The target is a DUF4404 domain-containing protein from Oceanospirillaceae; DUF stands for "domain of unknown function". The binder is a nanobody, a single antibody domain that reaches its target mainly through three loops, CDR1, CDR2 and CDR3. Both chains are numbered sequentially from their first residue.

Target sequence: MTDLLAELEQTLAQLEIIRDSVAVPDAQLIRQISDLYDQQQRLLESEISAQTSQYQQAAQAMKEAAAKARSEAEAISDVAGLINTVASALEAVEGLLG

Starting nanobody: QVQLQESGGGLVQAGGSLRLSCAASGNFPDILYDGWYRQAPGKEREFVAGIDIFGNTNYADSVKGRFTISRDNAKNTVYLQMNSLKPEDTAVYYCAVVVILGTPSGDVEAYWGQGTQVTVSS

Predicted complex (target, then binder):
């Protein structure tokens, strides 16, 4: 079973590495970091069952974002693809938080 | 529209200190991220230090322990305190800010300062 908060924390950590590894700050990436912190706080303050398919879908989307971010942090090659993947995870979590 | 005013550069001997400032002005609700970058002659621009909306900071390995980034939110000003300066710190230093624009959609943009020269003599 995928832990949404754990995957979100991993995504944040990797995105922050990428943010500080580039010679030109990416405004969308930095916005996504801010949005992820907001979602993290809202998840910690909420009572959401991990047994629902909506939760598991959001957790899987965030797991994919964490994996893409980890890959990009090792060797930056496709920041646009990373932004799109993170956007999908943000959308799934936003739907869960309602 | 955002304007950045950089100051504090100059000529200093090795071992000395300088404090750079970057004041942001314009019509925007929040700054999401402030960063300092530098570019030495013949080299690519590189990250030096950054500070996020929560005040968390990060530094390039080459400047850790010598440089400190800080922010005065009331003045929308970010600072870079540079201590124990070395000749290899010689570069043009640029501040960059990422802001949420005052649009209903909350668009984000990055803005750059014009750069300030720091020269460290041996």
């Amino acid at each position: 079973m995928t832990d949404l908060l754990a995957e979100l924390e991993q995504t944040l950590a990797q995105l922050e590495i990428i943010r500080d590894s580039v010679a030109v700050p990416d405004a969308q990436l930095i916005r996504q970091i801010s949005d992820l912190y907001d979602q993290q706080q809202r998840l910690l303050e909420s009572e959401i069952s991990a047994q629902t398919s909506q939760y598991q879908q959001a957790a899987q989307a965030m797991k994919e974002a964490a994996a893409k971010a980890r890959s990009e942090a090792e060797a930056i090659s496709d920041v646009a693809g990373l932004i799109n993947t993170v956007a999908s995870a943000l959308e799934a979590v936003e739907g869960l938080l309602g | 529209q955002v304007q950045l005013q950089e100051s504090g550069g100059g000529l200093v001997q090795a071992g000395g200190s300088l404090r750079l400032s970057c004041a942001a002005s314009g019509n925007f609700p929040d700054i999401l991220y402030d960063g300092w970058y530098r570019q030495a002659p013949g080299k690519e621009r590189e990250f030096v230090a950054g500070i996020d909306i929560f005040g968390n900071t990060n530094y390039a390995d080459s400047v850790k322990g010598r440089f400190t980034i800080s922010r005065d939110n009331a003045k929308n000003t970010v600072y870079l305190q540079m201590n124990s300066l070395k000749p290899e710190d010689t570069a043009v230093y640029y501040c960059a800010v990422v802001v949420i624009l005052g649009t209903p959609s909350g668009d984000v943009e990055a803005y750059w300062g014009q750069g300030t020269q720091v020269t460290v003599s041996s």

The site on the target is formed by helical residues, among them E16, R19, D20, A27, I30, R31 and Y37, together with a short loop, V22 to P25. It mixes a greasy strip (A27, I30, P25) with charged neighbors (E16 and D20 negative, R19 and R31 positive).

In the starting model, the binder's L32 and Y33 in CDR1 lie against I30, with L32 also touching R31 and Y33 also touching R19 and hydrogen-bonding to D20. In CDR2, D52 sits near the like-charged E16, F54 rests on the target's Y37, and N58 hydrogen-bonds to D20. In CDR3, A96 meets P25, V98 covers A27 and I30, V108 covers A27, Q28 and R31, and the backbone of G106 hydrogen-bonds to R31. Framework residues Y37, F47 and W112 fill in around the edge.

Nothing here is measured: both the structures and the changes in binding are computed, by modelling each interface and judging the result. Each step applies two mutations to the template, the best design so far.

Step 1 applies Y33Q in CDR1 and G106D in CDR3. Taken on its own, the pair appears to disfavor binding, with a large predicted loss, so the template stays. Y33 packs on R19 and I30 and hydrogen-bonds to D20, while G106 offers its backbone to R31. With both changed, the model no longer settles on a reliable docking. Glutamine has no aromatic ring to lay on I30, which may be part of the reason.

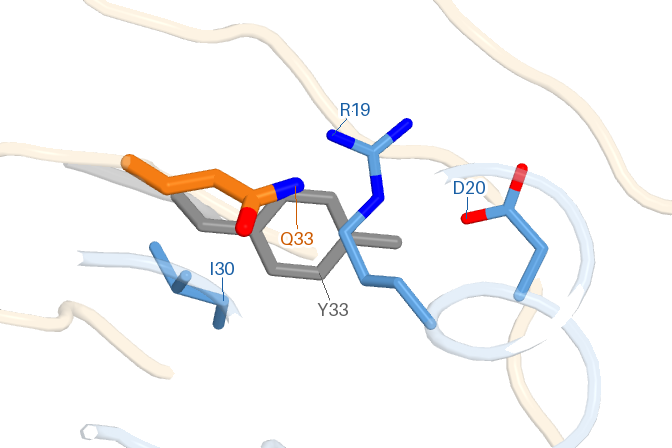
Close-up of Y33Q near target residues R19, D20 and I30, with the old side chain gray, the new one orange and the target blue. Dashes in these pictures mark polar contacts in a single prediction; some don't hold up in repeat predictions, and the text doesn't count them.

Step 2 applies L32R in CDR1 and V98A in CDR3. When the two are applied, predicted contact with the target should weaken greatly; the template is unchanged. L32 packs on I30 and R31, and V98 on A27 and I30. The variant has no trustworthy docking. Arginine brings a positive charge toward the target's R31, and alanine offers less greasy surface, so both changes plausibly hurt.

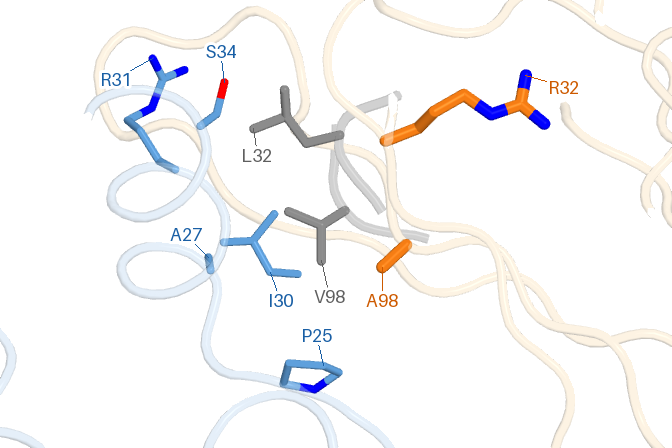
Close-up of L32R and V98A, with target residues P25, A27, I30, R31 and S34.

Step 3 applies F54N in CDR2 and T103S in CDR3. All told, the F54N/T103S variant is predicted to bind the target about as strongly as before, and the template is kept. F54 packs on the target's Y37, whereas N54 only grazes it. T103 has no lasting contact, and neither does S103. The aromatic contact at position 54 apparently adds little here.

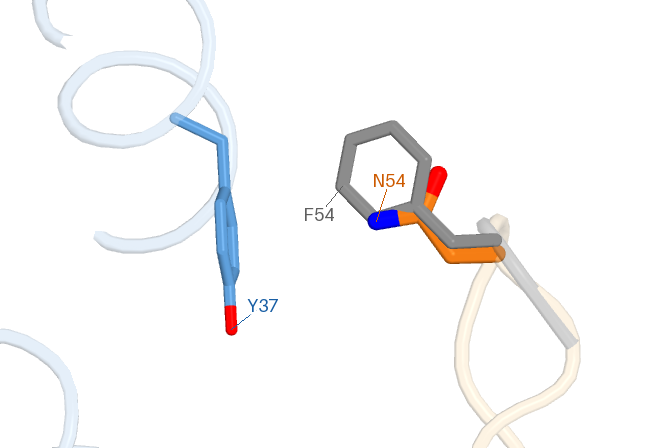
Close-up of F54N beside the target's Y37.

Step 4 applies Y33I in CDR1 and D52E in CDR2. Entry for Y33I with D52E: relative to the template, predicted binding deteriorates by a wide margin, and neither mutation is carried forward. Y33 contacts R19, I30 and D20; D52 sits near E16, an unfavorable pairing of negative charges. The new complex cannot be placed with confidence. Isoleucine is greasy but cannot hydrogen-bond through its side chain, and glutamate keeps the negative charge near E16.

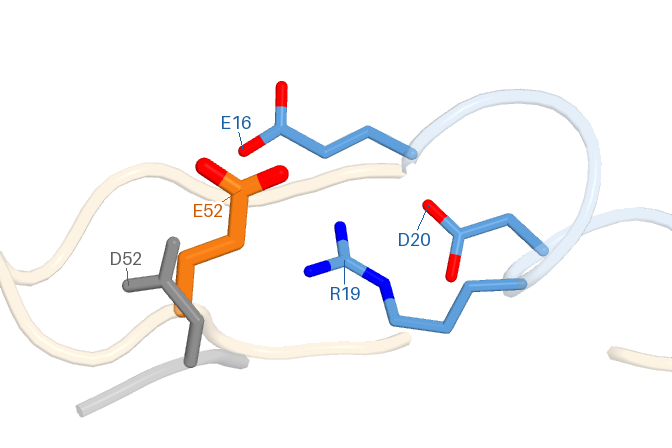
Close-up of D52E, laid onto the earlier design's pose, with target residues E16, R19 and D20.

Step 5 applies L32S in CDR1 and A96G in CDR3. Annotation for the pair: strongly affinity-reducing, as predicted, so the template stands. L32 covers I30 and R31, and A96 touches P25. Both mutations trim greasy surface, a likely handicap against this strip, and the model finds no dependable arrangement.

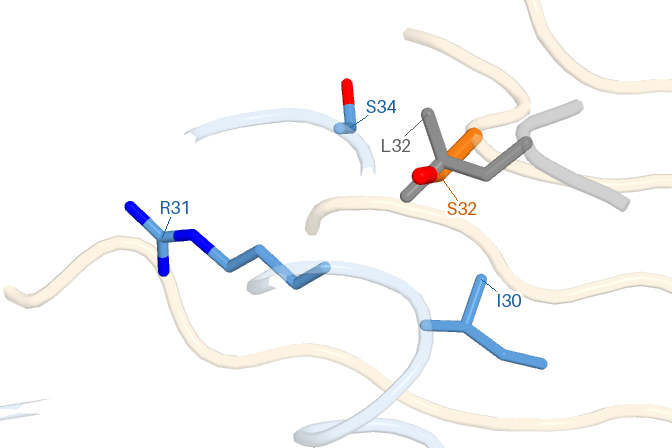
Close-up of L32S, with target residues I30, R31 and S34.

Step 6 applies L32T in CDR1 and G106K in CDR3. The predicted outcome of this pair for engagement of the target is a large loss, and the template remains. L32 again gives up its place on I30 and R31, this time to a smaller, more polar threonine. G106K puts a positive charge where the binder's backbone meets the positive R31, a plausible source of repulsion. No reliable docking emerges.

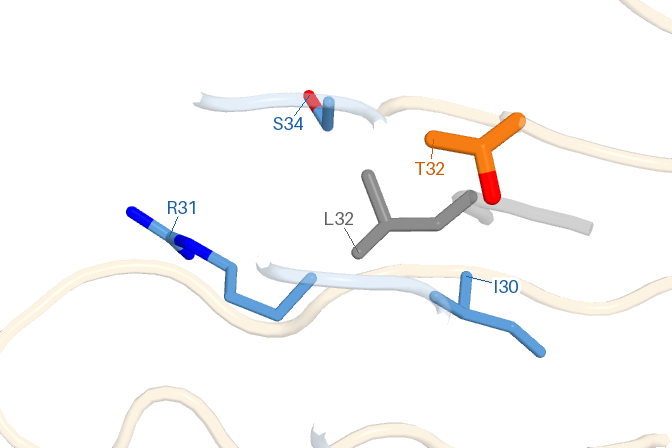
Close-up of L32T, with target residues I30, R31 and S34.

Step 7 applies G106N and V108N, both in CDR3. Taken together, they appear to disfavor binding, a plain predicted loss, and the template is retained. G106 had its backbone hydrogen bond to R31, and V108 its packing on A27, Q28 and R31. Neither asparagine keeps a stable contact. At position 108, a polar side chain probably suits A27 less well than valine does.

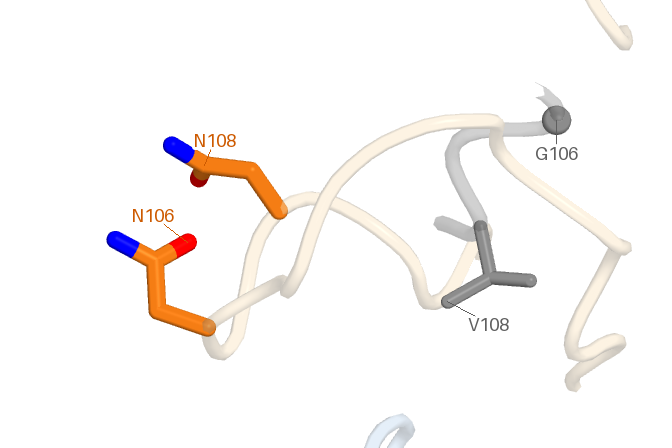
Close-up of G106N and V108N, with the old binder laid onto the new pose and no target residue close enough to be drawn.

Step 8 applies D52N in CDR2 and V98E in CDR3. When both are applied, predicted contact with the target should weaken severely; the template does not change. D52N removes a negative charge from beside E16, which by itself sounds helpful. V98E, however, places a charge where valine packs on A27 and I30, a likely cost. The docking becomes uncertain, and the pair cannot show how much each mutation contributes.

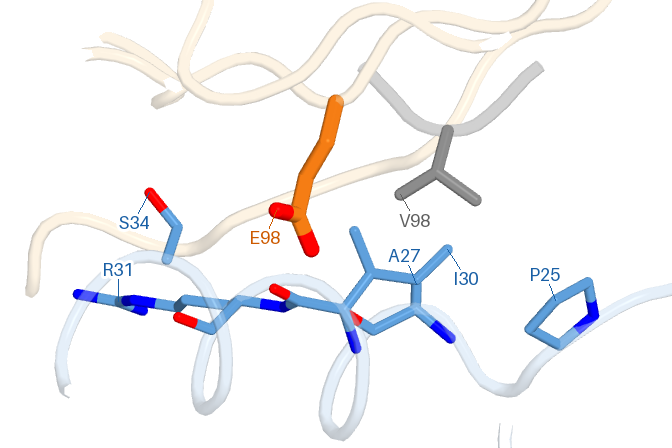
Close-up of V98E, with target residues P25, A27, I30, R31 and S34.

Step 9 applies V108I and E109L, neighbors in CDR3. All told, the variant is predicted to bind the target much more weakly, and the template is kept. I108 still packs on A27 and R31 but no longer on Q28, while position 109 only brushes A27 both before and after. So modest a change in contacts does not explain so large a drop.

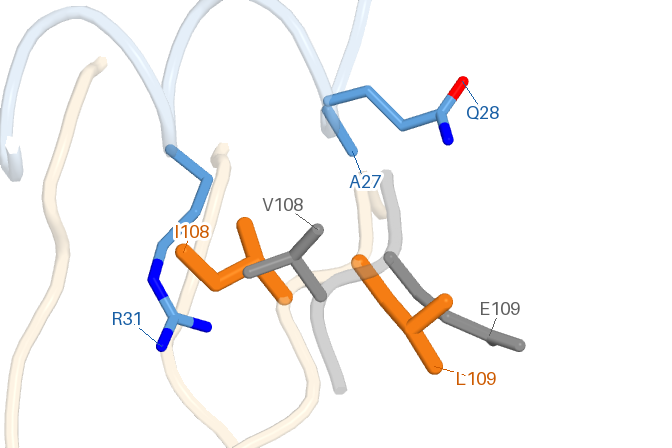
Close-up of V108I and E109L, with target residues A27, Q28 and R31.

Step 10 applies Y33A in CDR1 and V108Y in CDR3. Entry for Y33A with V108Y: relative to the template, predicted binding deteriorates greatly, and the template stays. Alanine strips the aromatic ring from the position facing R19 and I30, and tyrosine puts a much larger side chain where V108 meets A27, Q28 and R31. The model cannot dock the result reliably; lost surface at one position and excess bulk at the other may both matter.

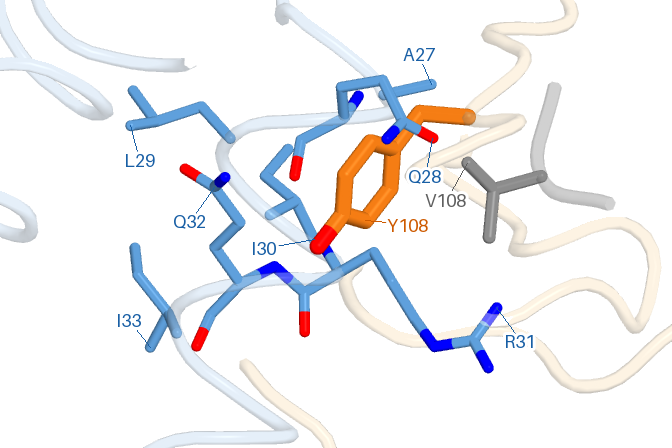
Close-up of V108Y, laid onto the earlier design's pose, with target residues A27 to I33.

Step 11 applies Y33P in CDR1 and N58L in CDR2. Annotation for the pair: affinity-reducing by a large predicted margin, so neither is kept. Y33 and N58 both hydrogen-bond to D20 in the template. Neither proline nor leucine has a side chain that can do so, which likely leaves this charged residue poorly served. No convincing pose is found.

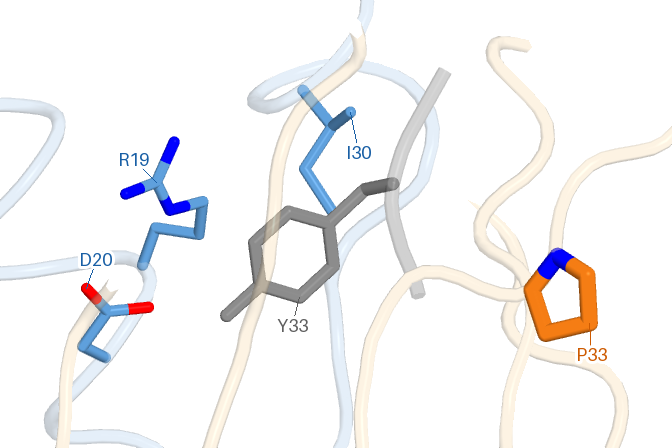
Close-up of Y33P, laid onto the earlier design's pose, with target residues R19, D20 and I30.

Step 12 applies A96P and A110F, both in CDR3. The predicted outcome for engagement of the target is a large loss, and the template holds. A96 packs on P25, and A110 lies at the margin of P25 and A27. Both replacements are bulkier, and there may be little room for them. The variant's docking is unreliable.

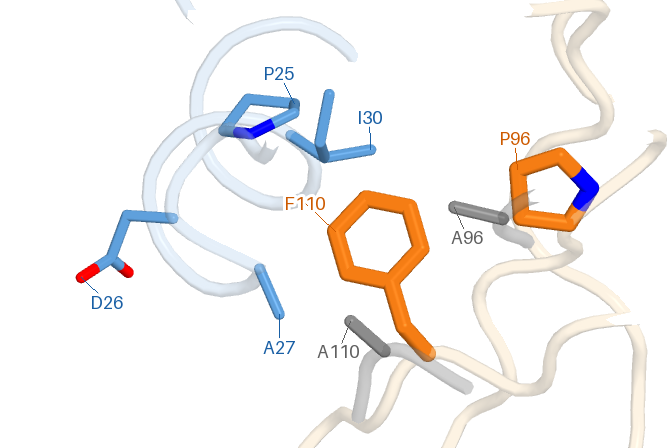
Close-up of A96P and A110F, with target residues P25, D26, A27 and I30.

Step 13 applies L32Q in CDR1 and V108I in CDR3. Taken as a pair, they appear to disfavor binding strongly in the prediction, and the template is unchanged. L32 packs on I30 and R31, and V108 on A27, Q28 and R31. Glutamine's polar end is a poor match for I30, a likely contributor. The docking is again unsettled.

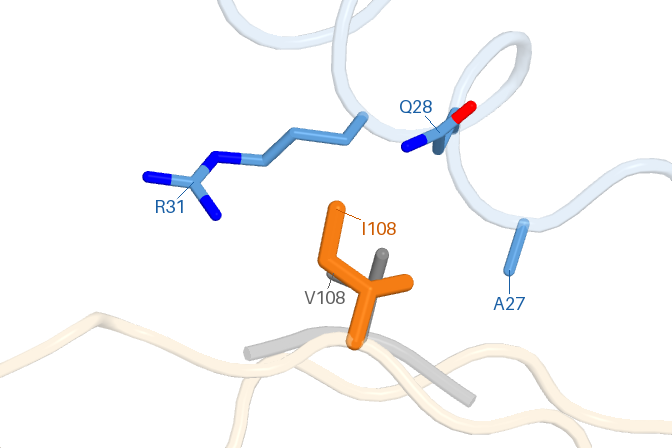
Close-up of V108I, with target residues A27, Q28 and R31.

Step 14 applies Y33W in CDR1 and D52R in CDR2. When both are applied, predicted contact with the target should strengthen, and by a large margin; both mutations enter the template. W33 keeps the packing on R19 and I30 but gives up the hydrogen bond to D20. R52 replaces the negative charge near E16 with a positive one and packs on the target's Y37, while F54 loses its own contact there. Removing the like-charge clash probably helps, though the pair does not separate the two effects.

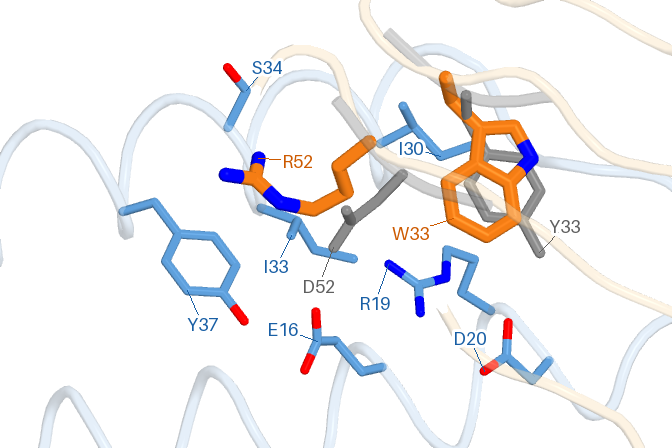
Close-up of Y33W and D52R, with target residues E16, R19, D20, I30, I33, S34 and Y37.

Step 15 applies L32S in CDR1 and E109F in CDR3. All told, the variant is predicted to bind the target far more weakly than the new template, which stays. L32 now packs on R31 alone, and E109 only skims A27. Serine is small and polar, so it probably cannot replace leucine's cover. The model commits to no pose.

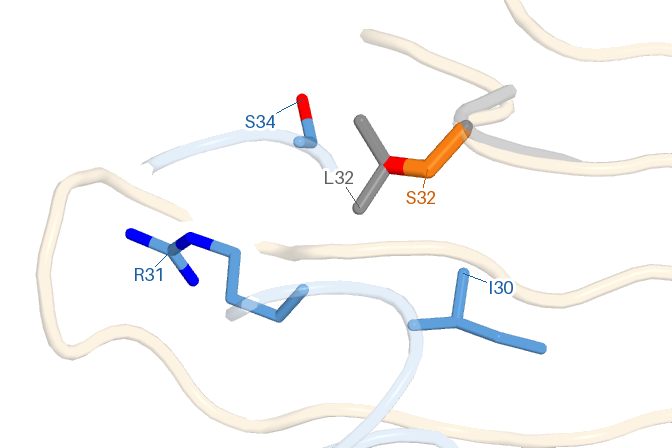
Close-up of L32S, laid onto the earlier design's pose, with target residues I30, R31 and S34.

Step 16 applies N58S in CDR2 and E109D in CDR3. Entry for N58S with E109D: relative to the template, predicted binding improves clearly, and both mutations are carried forward. In the current template, N58 merely grazes E16, R19 and D20; S58 hydrogen-bonds to D20. D109 keeps the same negative charge and the same slight touch on A27. The regained polar contact with D20 is a reasonable explanation, though not an isolated one.

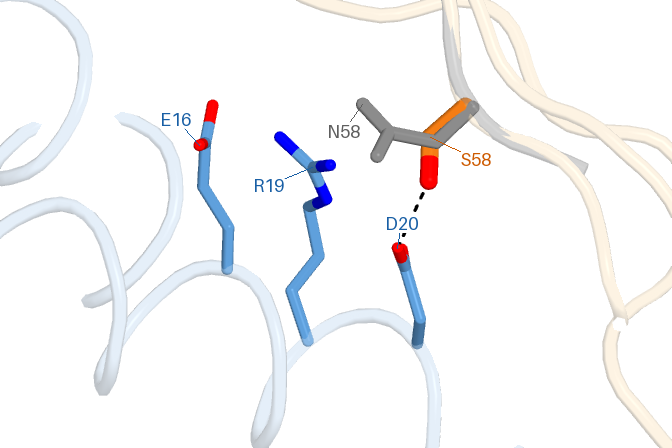
Close-up of N58S, with target residues E16, R19 and D20.

Step 17 applies L32A in CDR1 and N56K in CDR2. Annotation for the pair: strongly affinity-reducing, as predicted, so the template stays. L32 packs on R31, and N56 lies at the fringe of the target's Y37. Alanine is greasy but short, so it likely covers too little. The pose is lost, leaving the role of K56 unclear.

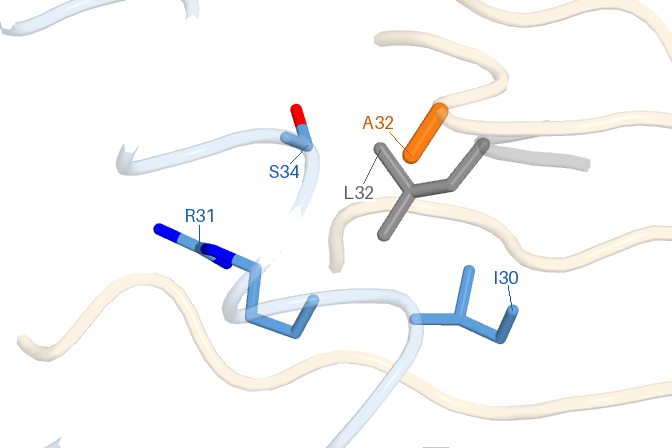
Close-up of L32A, with target residues I30, R31 and S34.

Step 18 applies W33E in CDR1 and A110W in CDR3. The predicted outcome for engagement of the target is a large loss, and the template is kept. Yet contacts are gained: E33 forms a salt bridge with R19 and still packs on I30, W110 packs on V24, P25, A27 and I30 and hydrogen-bonds to the backbone of P25, and R52 pairs with E16. The binder also shifts, and its F47 leaves D20. The bulk of W110 may force that shift, but the contacts alone do not account for the loss.

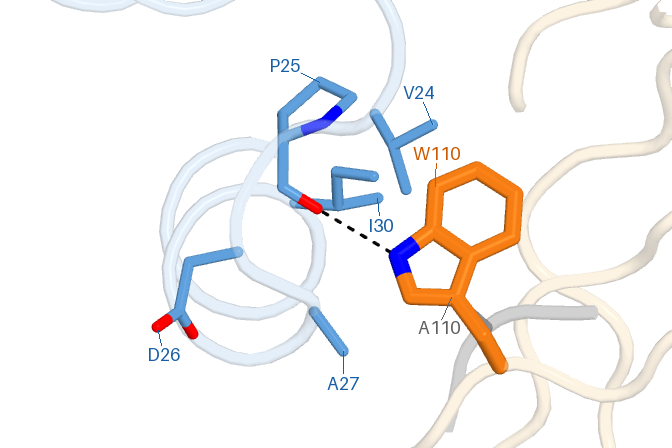
Close-up of A110W, with target residues V24, P25, D26, A27 and I30.

Step 19 applies W33D in CDR1 and V98F in CDR3. Taken together, they appear to disfavor binding by a large predicted margin, and the template stands. D33 forms a salt bridge with R19 and still packs on I30; F98 packs on P25 and I30 but leaves A27, and W112 leaves P25. R52 also gains a salt bridge with E16. Losing the broad tryptophan surface may outweigh the new charge pairs, but the contacts do not settle it.

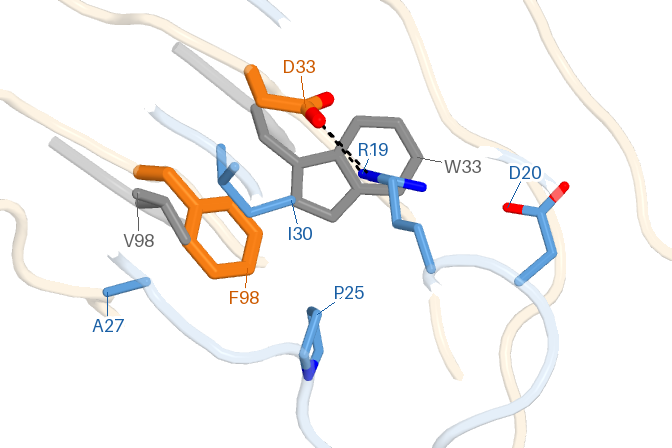
Close-up of W33D and V98F, with target residues R19, D20, P25, A27 and I30.

The best design overall is therefore the one from step 16, carrying Y33W, D52R, N58S and E109D. It is predicted to bind far more strongly than the starting nanobody.

Best design: QVQLQESGGGLVQAGGSLRLSCAASGNFPDILWDGWYRQAPGKEREFVAGIRIFGNTSYADSVKGRFTISRDNAKNTVYLQMNSLKPEDTAVYYCAVVVILGTPSGDVDAYWGQGTQVTVSS

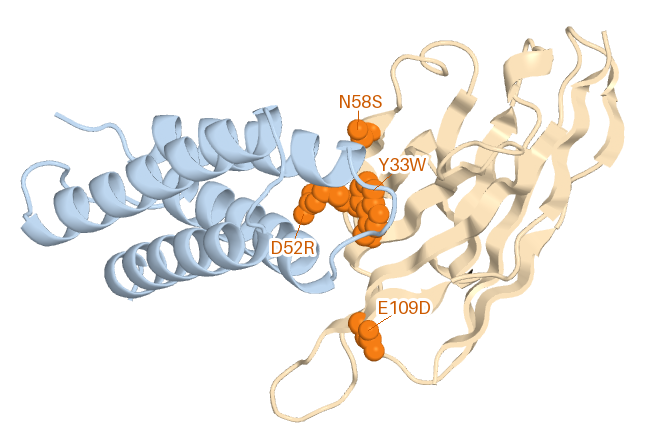
The whole complex, with the target pale blue, the binder pale orange and the side chains that differ from the start shown as orange spheres.

What does this target want from a binder? Every step changes two residues, so these lessons are what the predictions favor, not proofs about single positions. At 33, they favor a large aromatic side chain against R19 and I30: tryptophan appears in the best design, while glutamine, isoleucine, alanine, proline, glutamate and aspartate all appear in losing pairs. At 32, leucine is worth keeping, since arginine, serine, threonine, glutamine and alanine all come with large losses. At 52, near E16, arginine looks better than a negative charge. At 58, a small polar residue that can hydrogen-bond to D20 fits well, and leucine does not look promising.

In CDR3, the predictions favor leaving the core alone: valine at 98 and 108 to cover the greasy strip, glycine at 106, and small alanines at 96 and 110 near P25. Every pair that alters one of these loses. Position 54 seems more forgiving. Avoid polar or charged side chains over A27 and I30, and added bulk near P25. Above all, do not judge a design by its number of contacts: new salt bridges with R19 and E16 accompany two of the large predicted losses.